Interviewer: The target is a response regulatory domain-containing protein from the Parcubacteria group.

Its sequence is: MSRMLFSCKGCPMRTSVPRIPVIFVSGRDDIGNPSAVREQIQTATPSAVAVVKPVSQLVKFCEEAIVPDLVVFTNLNNEGVETIPIIMRLRELGIQVVVMVSSLTEKAARSIGGVHTIRKPAPWRSLIETVIRALPATA

The starting minibinder is: PRSAVERLARRNPAFRRRSEAIKRIKIRAALEELERVDREGDPELLRRFLEELKAEGFDTDPSPEMRRIFREARRRLRRRQ

Computed backbone of the complex, before any changes:
Amino acid sequence: MSRMLFSCKGCPMRTSVPRIPVIFVSGRDDIGNPSAVREQIQTATPSAVAVVKPVSQLVKFCEEAIVPDLVVFTNLNNEGVETIPIIMRLRELGIQVVVMVSSLTEKAARSIGGVHTIRKPAPWRSLIETVIRALPATA
Amino acid sequence: PRSAVERLARRNPAFRRRSEAIKRIKIRAALEELERVDREGDPELLRRFLEELKAEGFDTDPSPEMRRIFREARRRLRRRQ
Repeated sequence: MSRMLFSCKGCPMRTSVPRIPVIFVSGRDDIGNPSAVREQIQTATPSAVAVVKPVSQLVKFCEEAIVPDLVVFTNLNNEGVETIPIIMRLRELGIQVVVMVSSLTEKAARSIGGVHTIRKPAPWRSLIETVIRALPATA
Repeated sequence: PRSAVERLARRNPAFRRRSEAIKRIKIRAALEELERVDREGDPELLRRFLEELKAEGFDTDPSPEMRRIFREARRRLRRRQ
């Protein structure tokens, strides 16, 4: 874990260095357990860096600092903000999105367009397959 | 949070309209799920559904429709306890 975070330093100013894929995981701890999701993704994609980011910080990071290759939302929860507009903006920025959905949220997530969904509860294998499919191909 | 996304939604009527339309899909799904869960008759399922509504912000949303769904779910749970 820490070796990937340190070595990644996915600084936007590193255009001359081979890029390490960056995956953000976001969601409420009490609903989606984003720390566990991050851990499973990191284990399955050791060449990438997976980190938890609060929903409220996603757009700021994407516009001003680090552009992830993929954001995984463990739920369509708000953490005090509307998640749907955030996902719409991420897709406008060309950032891939996976949303882990329930019966409450599946149709809404699919209606955003251009997002990957996986229905909860899901085996870790199914989540990882979806994440790998969503990641941009390496150049 | 006063993000760039919220500012864009205010200034771009099409973005706001689309975001609101997708929110209505979530509202409709919540109503359908409430009826399904309530038909099961299990107060614990309804309690877990109420927590999911909270997680999606139905209890505190500016939209009266989302708050009404939350209050209705809570009322049905109380009647079964």

Designer: Every structure and binding effect here is inferred by computation, not observed in an experiment.

Interviewer: The first mutation is F49L, in binder helix 3, where the phenylalanine rests against target L104. What happens?

Designer: The calculation has no real preference, so the starting design remains the baseline. Leucine only grazes L104, while binder E33 gains contact with that residue and binder L8 with target V59. The aromatic ring appears dispensable.

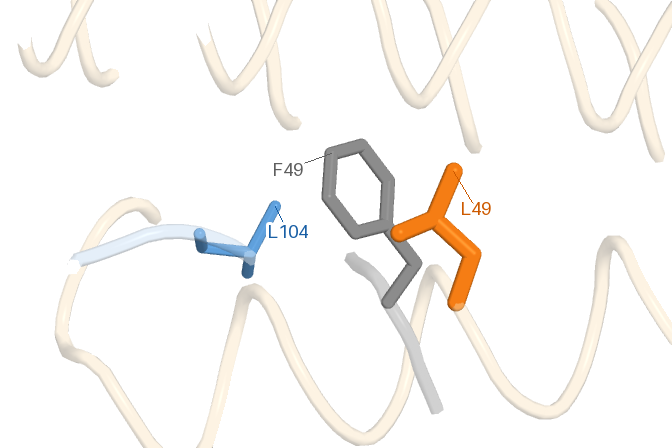
F49L beside target L104, with the old side chain in gray, the new one in orange and target residues in blue. Each close-up shows one of several predicted models, with close polar atoms joined by dashes; the text goes by what most predictions agree on, which may be fewer bonds.

Interviewer: In binder helix 2, A29 just brushes target L104. How does A29L fare?

Designer: It is strongly disfavored. The leucine reaches target K107, but binder I25 loses target A108. The extra bulk may keep this helix from settling closely against the target.

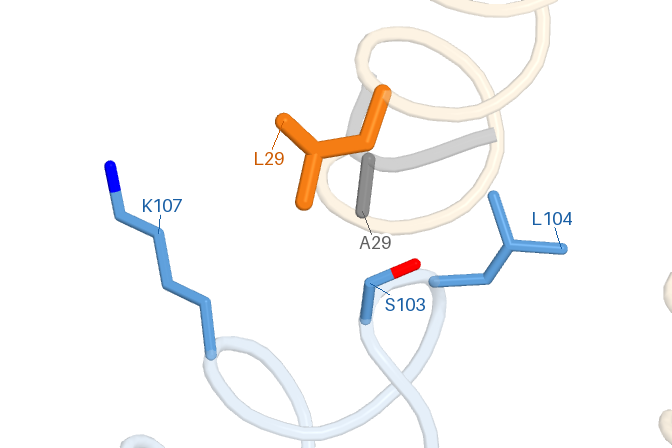
A29L with target S103, L104 and K107.

Interviewer: What about V5I, in binder helix 1? The valine makes only marginal contact with target V59.

Designer: The calculation favors it, and it becomes the baseline. Isoleucine lies against target V59, P85, I86 and R89. One more carbon apparently lets it reach a largely nonpolar patch, to which arginine's hydrocarbon stem can also contribute.

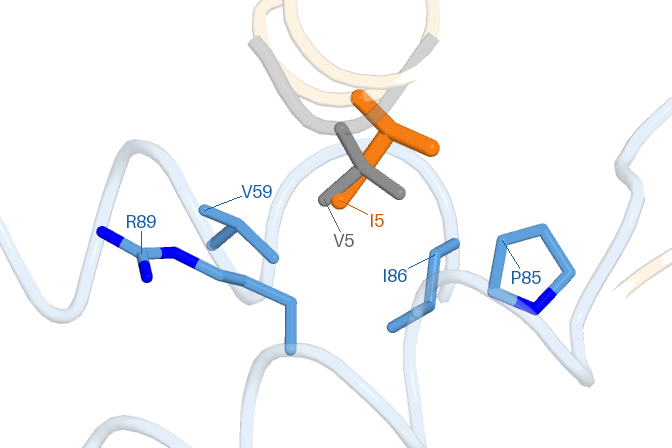
V5I with target V59, P85, I86 and R89.

Interviewer: Binder I22, in helix 2, sits among target I84, A108, S111 and I112. What does I22Y do?

Designer: That mutant is heavily disfavored. It cannot be placed reliably on the target, so its contacts are unknown. A plausible explanation is that tyrosine's large ring and polar tip fit poorly in a space suited to isoleucine.

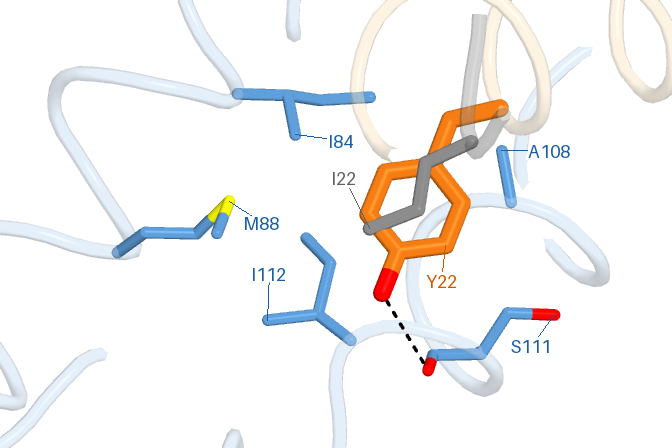
I22Y with target I84, M88, A108, S111 and I112.

Interviewer: F58M changes a binder loop residue that skims target N77 and L104. How does it compare?

Designer: It is favored, and joins V5I in the baseline. Methionine settles against target L104, as does binder E33, and binder P62 meets target E82. A flexible nonpolar chain probably follows this surface better than a rigid ring.

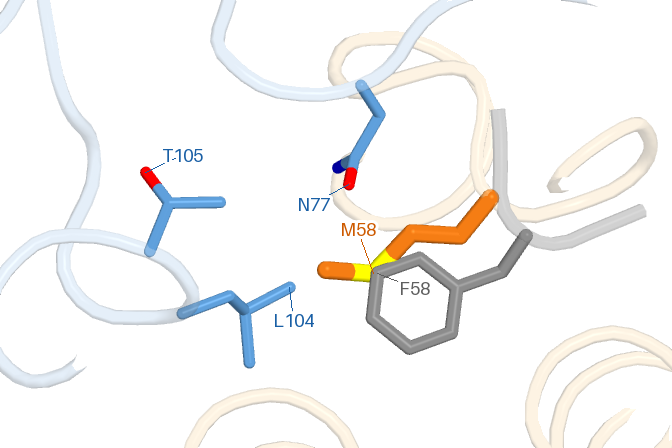
F58M with target N77, L104 and T105.

Interviewer: In helix 3, binder E52 hydrogen-bonds to target S103 and leans on L104. What comes of E52R?

Designer: The calculation strongly disfavors it and yields no dependable bound arrangement. Reversing the charge and lengthening the side chain may disrupt the fit at target S103, but there are no trustworthy new contacts to confirm that.

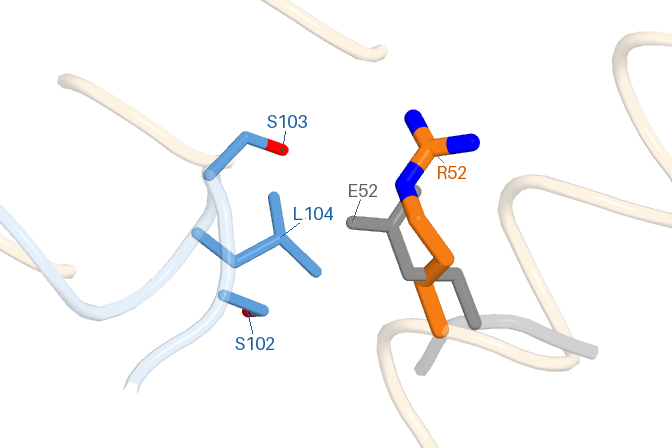
E52R, overlaid on the earlier design's pose, with target S102, S103 and L104.

Interviewer: Binder loop residue T60 hydrogen-bonds to target R28 and contacts E79. And T60D?

Designer: It comes out about level, so threonine stays. Aspartate only skirts target R28, E79 and G80. Binder K26 trades its packing against target N77 for a salt bridge to target E82, and binder E56 loses a backbone hydrogen bond to N77. These changes may offset each other.

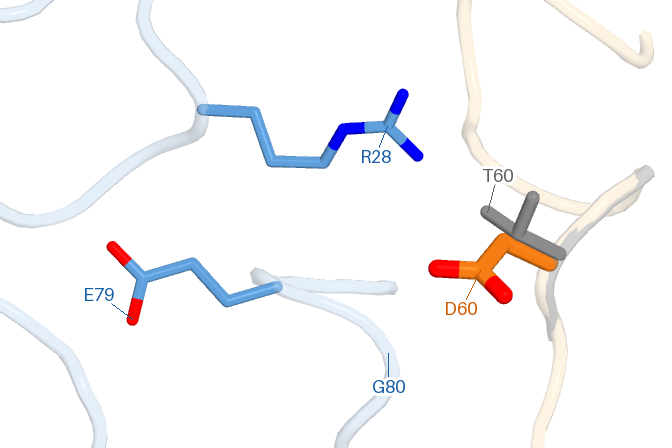
T60D with target R28, E79 and G80.

Interviewer: K26M and A55F come together. Binder K26, in helix 2, touches and hydrogen-bonds to target N77, while A55, in helix 3, hardly reaches target I31. What is the result?

Designer: The pair is disfavored by a wide margin. Methionine contacts target L76, N77, T105 and A108 without the hydrogen bond. Phenylalanine meets target I31 and makes a backbone hydrogen bond to target N75. Farther away, binder I5 and F15 lose target P85, and binder R7 loses its salt bridge to target E63. The local gains may shift the whole binder, though neither mutation can be blamed alone.

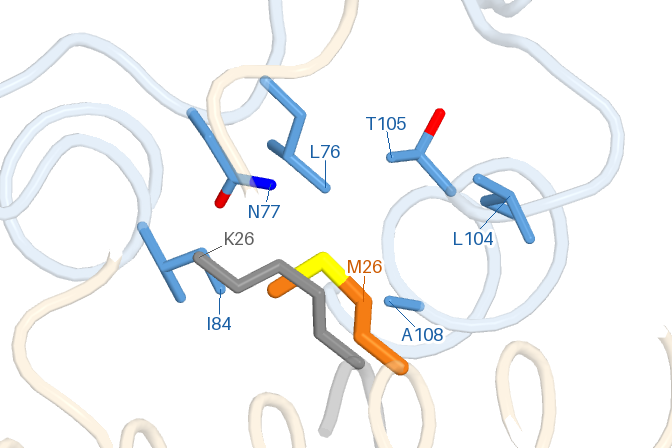
K26M with target L76, N77, I84, L104, T105 and A108.

Interviewer: How about A9L with K26E? Binder A9, in helix 1, has no consistent target contact, and K26 has its hydrogen bond to target N77.

Designer: This pair is favored, and both mutations enter the baseline. Leucine reaches target P85, while glutamate keeps the N77 bond and lies against target T105 and A108. The added packing seems to outweigh losing binder R7's salt bridge to target E63 and the backbone-mediated hydrogen bonds from binder R18 to target S111 and binder E56 to target N77. Each mutation's share is unresolved.

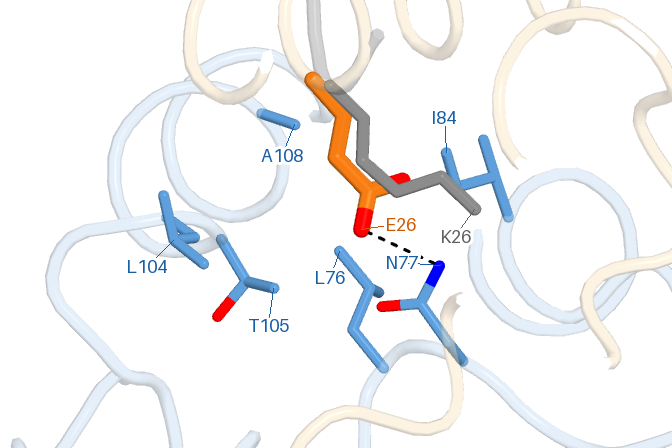
K26E with target L76, N77, I84, L104, T105 and A108.

Interviewer: Binder E56, in helix 3, touches target S102 and T105, with a hydrogen bond to S102 and a salt bridge to target K120. What does E56D give?

Designer: A mutant the calculation disfavors. Aspartate keeps the S102 bond and T105 contact and adds backbone hydrogen bonds to target N75 and N77, but the salt bridge disappears. Binder E26, E52 and M58 also lose packing, although R18 and K23 gain hydrogen bonds. Glutamate's extra length is probably needed to reach the target's lysine.

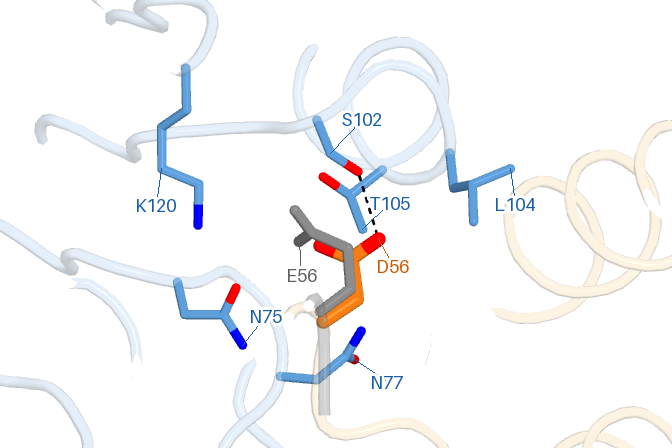
E56D with target N75, N77, S102, L104, T105 and K120.

Interviewer: Back in the binder loop, T60 still bonds to target R28 and touches E79. What about T60R?

Designer: It is disfavored. Arginine brings a positive charge close to target R28, and contacts rearrange elsewhere, including loss of the bond between binder D61 and target N77. Since aspartate gives up threonine's hydrogen bond at no clear cost, repulsion or bulk is the likelier cause.

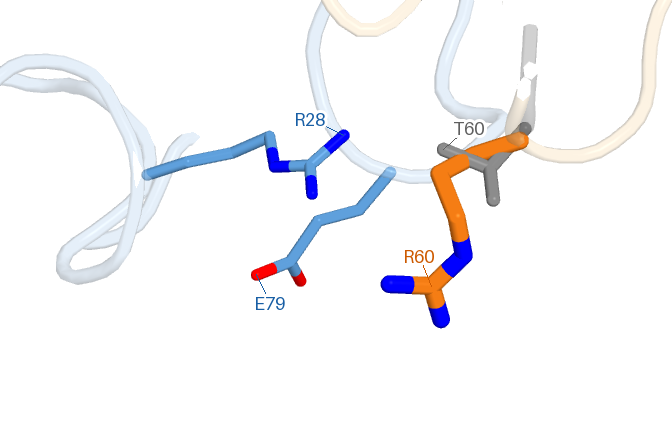
T60R with target R28 and E79.

Interviewer: A55E puts an acid in binder helix 3, where alanine scarcely meets target I31. Does it matter?

Designer: The calculation is essentially indifferent, and the baseline stands. Glutamate makes only glancing contact with target I31 and N75, which suggests that this position lies at the rim of the interface.

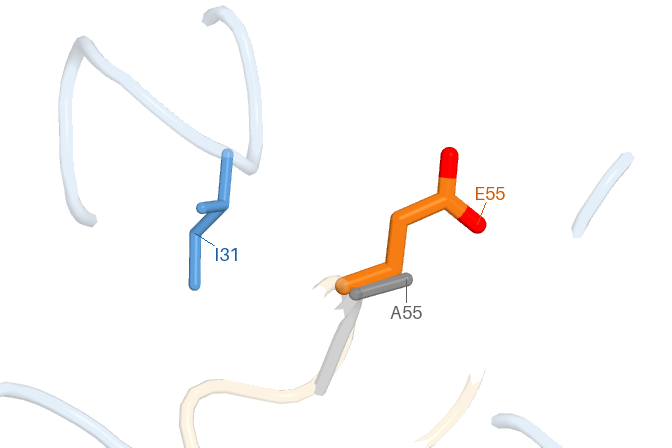
A55E with target I31.

Interviewer: Binder D61, in the loop, hydrogen-bonds to target N77. How is D61Y judged?

Designer: The calculation disfavors it. Tyrosine loses the bond and merely brushes N77. Binder M58 also loses N77, and binder P62 loses target G80 and V81, despite gains elsewhere such as a salt bridge from binder K23 to target E82. The small aspartate may help hold this loop against the target.

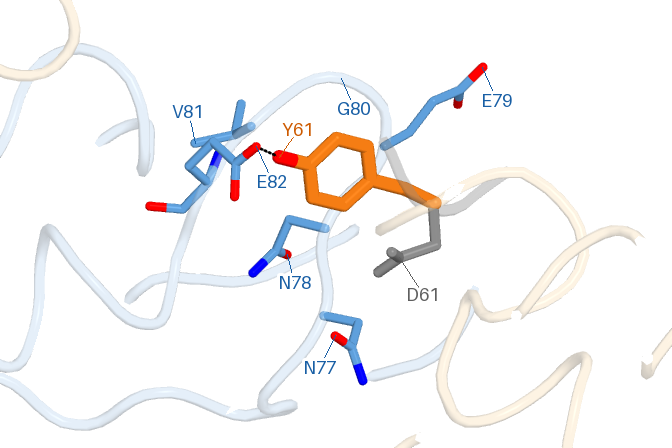
D61Y with target N77, N78, E79, G80, V81 and E82.

Interviewer: Take E26D with M66F. Binder E26 bonds to target N77 and touches T105 and A108, while binder M66, in helix 4, grazes N77. What follows?

Designer: Together they are disfavored. Aspartate retains the N77 bond and A108 but loses T105, and phenylalanine remains peripheral. Target E82 gains a salt bridge with binder K23, yet also has the like-charged binder D61 nearby. Shorter reach at position 26 could contribute, but the pair does not isolate it.

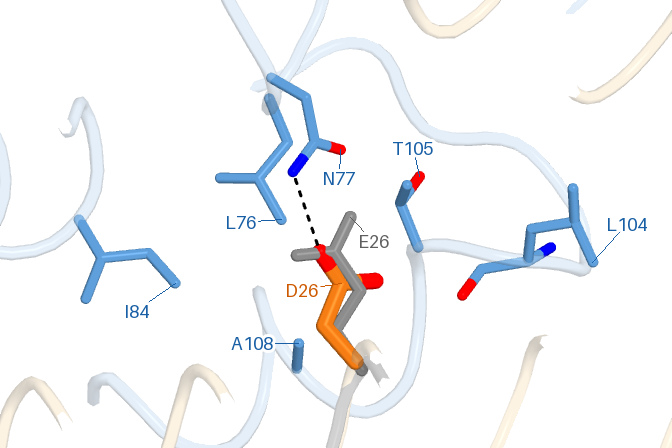
E26D with target L76, N77, I84, L104, T105 and A108.

Interviewer: And I25M with T60S? Binder I25, in helix 2, rests on target K107 and A108, and binder T60 engages target R28 and E79.

Designer: They are neither favored nor disfavored, so neither is kept. Methionine holds K107 and exchanges A108 for target S111. Serine preserves the R28 hydrogen bond and E79 contact, presumably because it shares threonine's hydroxyl.

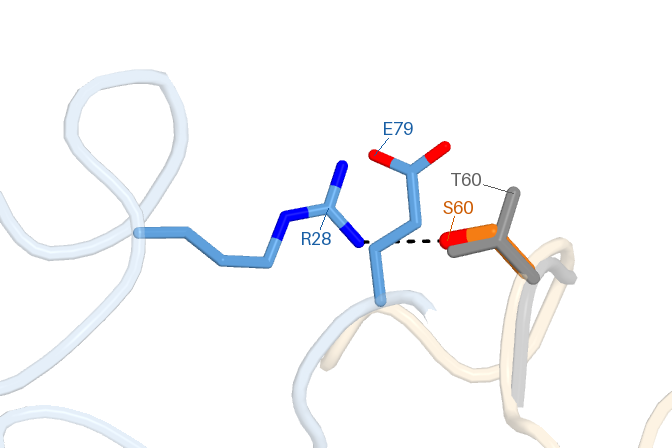
T60S with target R28 and E79.

Interviewer: Binder F49 still lies against target L104. Where does F49M land?

Designer: About even with the baseline, which keeps phenylalanine. Like leucine earlier, methionine makes little contact with L104, so close packing from this position seems to contribute little.

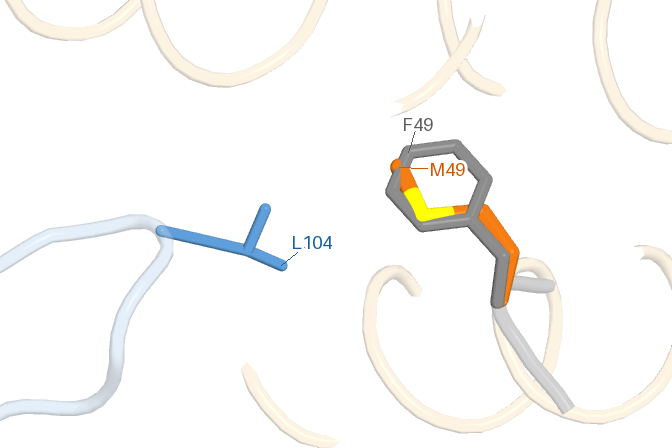
F49M with target L104.

Interviewer: In helix 2, binder R18 contacts target M88 and hydrogen-bonds to the backbone of target I112. What happens with R18W?

Designer: It is disfavored by the calculation. Tryptophan keeps the M88 contact but loses the hydrogen bond. Arginine likely suits this spot because its flexible stem can pack while its tip reaches a backbone carbonyl.

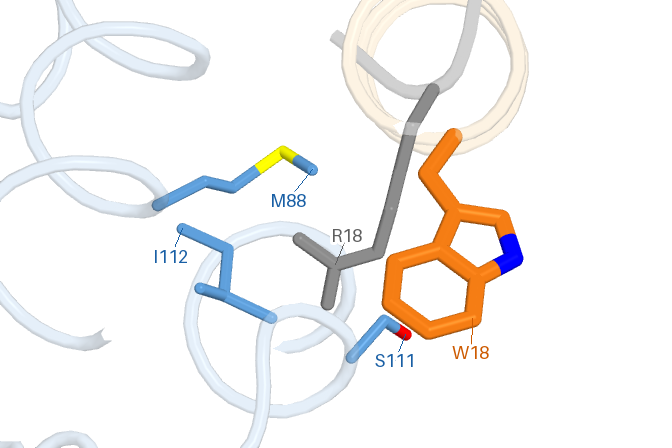
R18W with target M88, S111 and I112.

Interviewer: Now L9A with E26S. Binder L9 touches target P85, and binder E26 engages target N77, T105 and A108. How do they fare?

Designer: The combination is strongly disfavored. Alanine has no lasting target contact, and serine only skims target N77, L104, T105 and A108. Binder R18 regains its bond to the backbone of target S111, apparently too little compensation. Both side chains seem too short, though their effects cannot be separated.

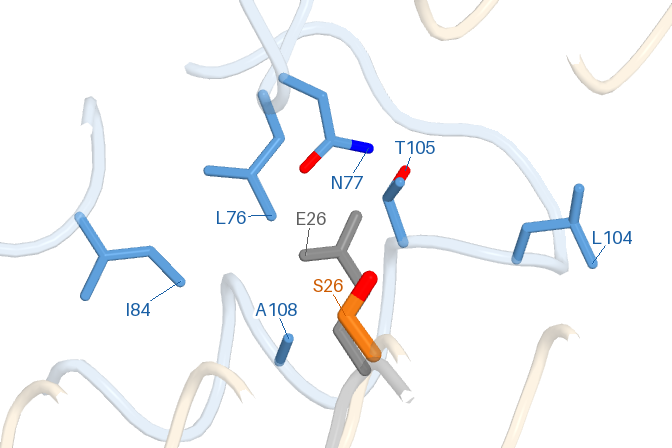
E26S with target L76, N77, I84, L104, T105 and A108.

Interviewer: Which design is best overall?

Designer: The one carrying V5I, A9L, K26E and F58M. The calculation strongly favors it over the start, and its interface is predicted with confidence.

Its sequence is: PRSAIERLLRRNPAFRRRSEAIKRIEIRAALEELERVDREGDPELLRRFLEELKAEGMDTDPSPEMRRIFREARRRLRRRQ

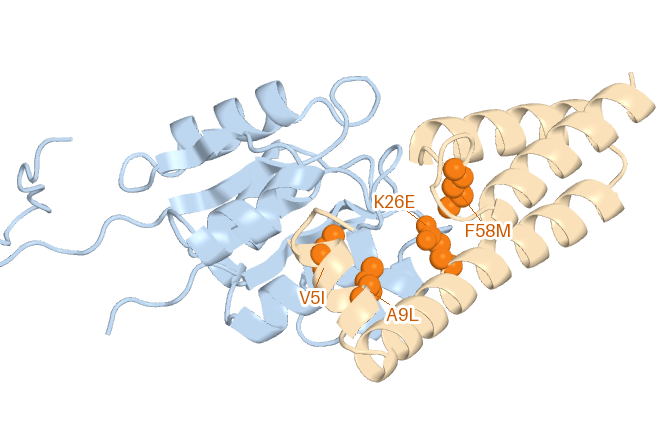
The whole final complex, with the target in pale blue, the binder in pale orange and side chains that differ from the start as orange spheres.

Interviewer: So what does this target want from a binder?

Designer: The predictions favor well-fitted nonpolar side chains on the target's helices and around its L104. Binder I5, L9 and F15 cover the region around target P85, binder I22 fits between target I84, A108 and I112, and the flexible binder M58 meets target L104.

They also favor polar groups with enough reach. Binder R18 bonds to the backbone of target I112, binder E52 to target S103, and binder E56 to target S102 and K120. Binder E26 and D61 both bond to target N77, although the evidence for E26 and L9 comes only from paired mutations.

Binder position 49 tolerates leucine or methionine, 55 tolerates glutamate, and 60 accepts small polar or acidic residues. The predictions argue against extra bulk at 22 and 29, aromatic replacements at 18 and 61, arginine at 52 or 60, and a shorter acid at 56. Extra local contact is no guarantee of a better prediction, especially when contacts are lost elsewhere.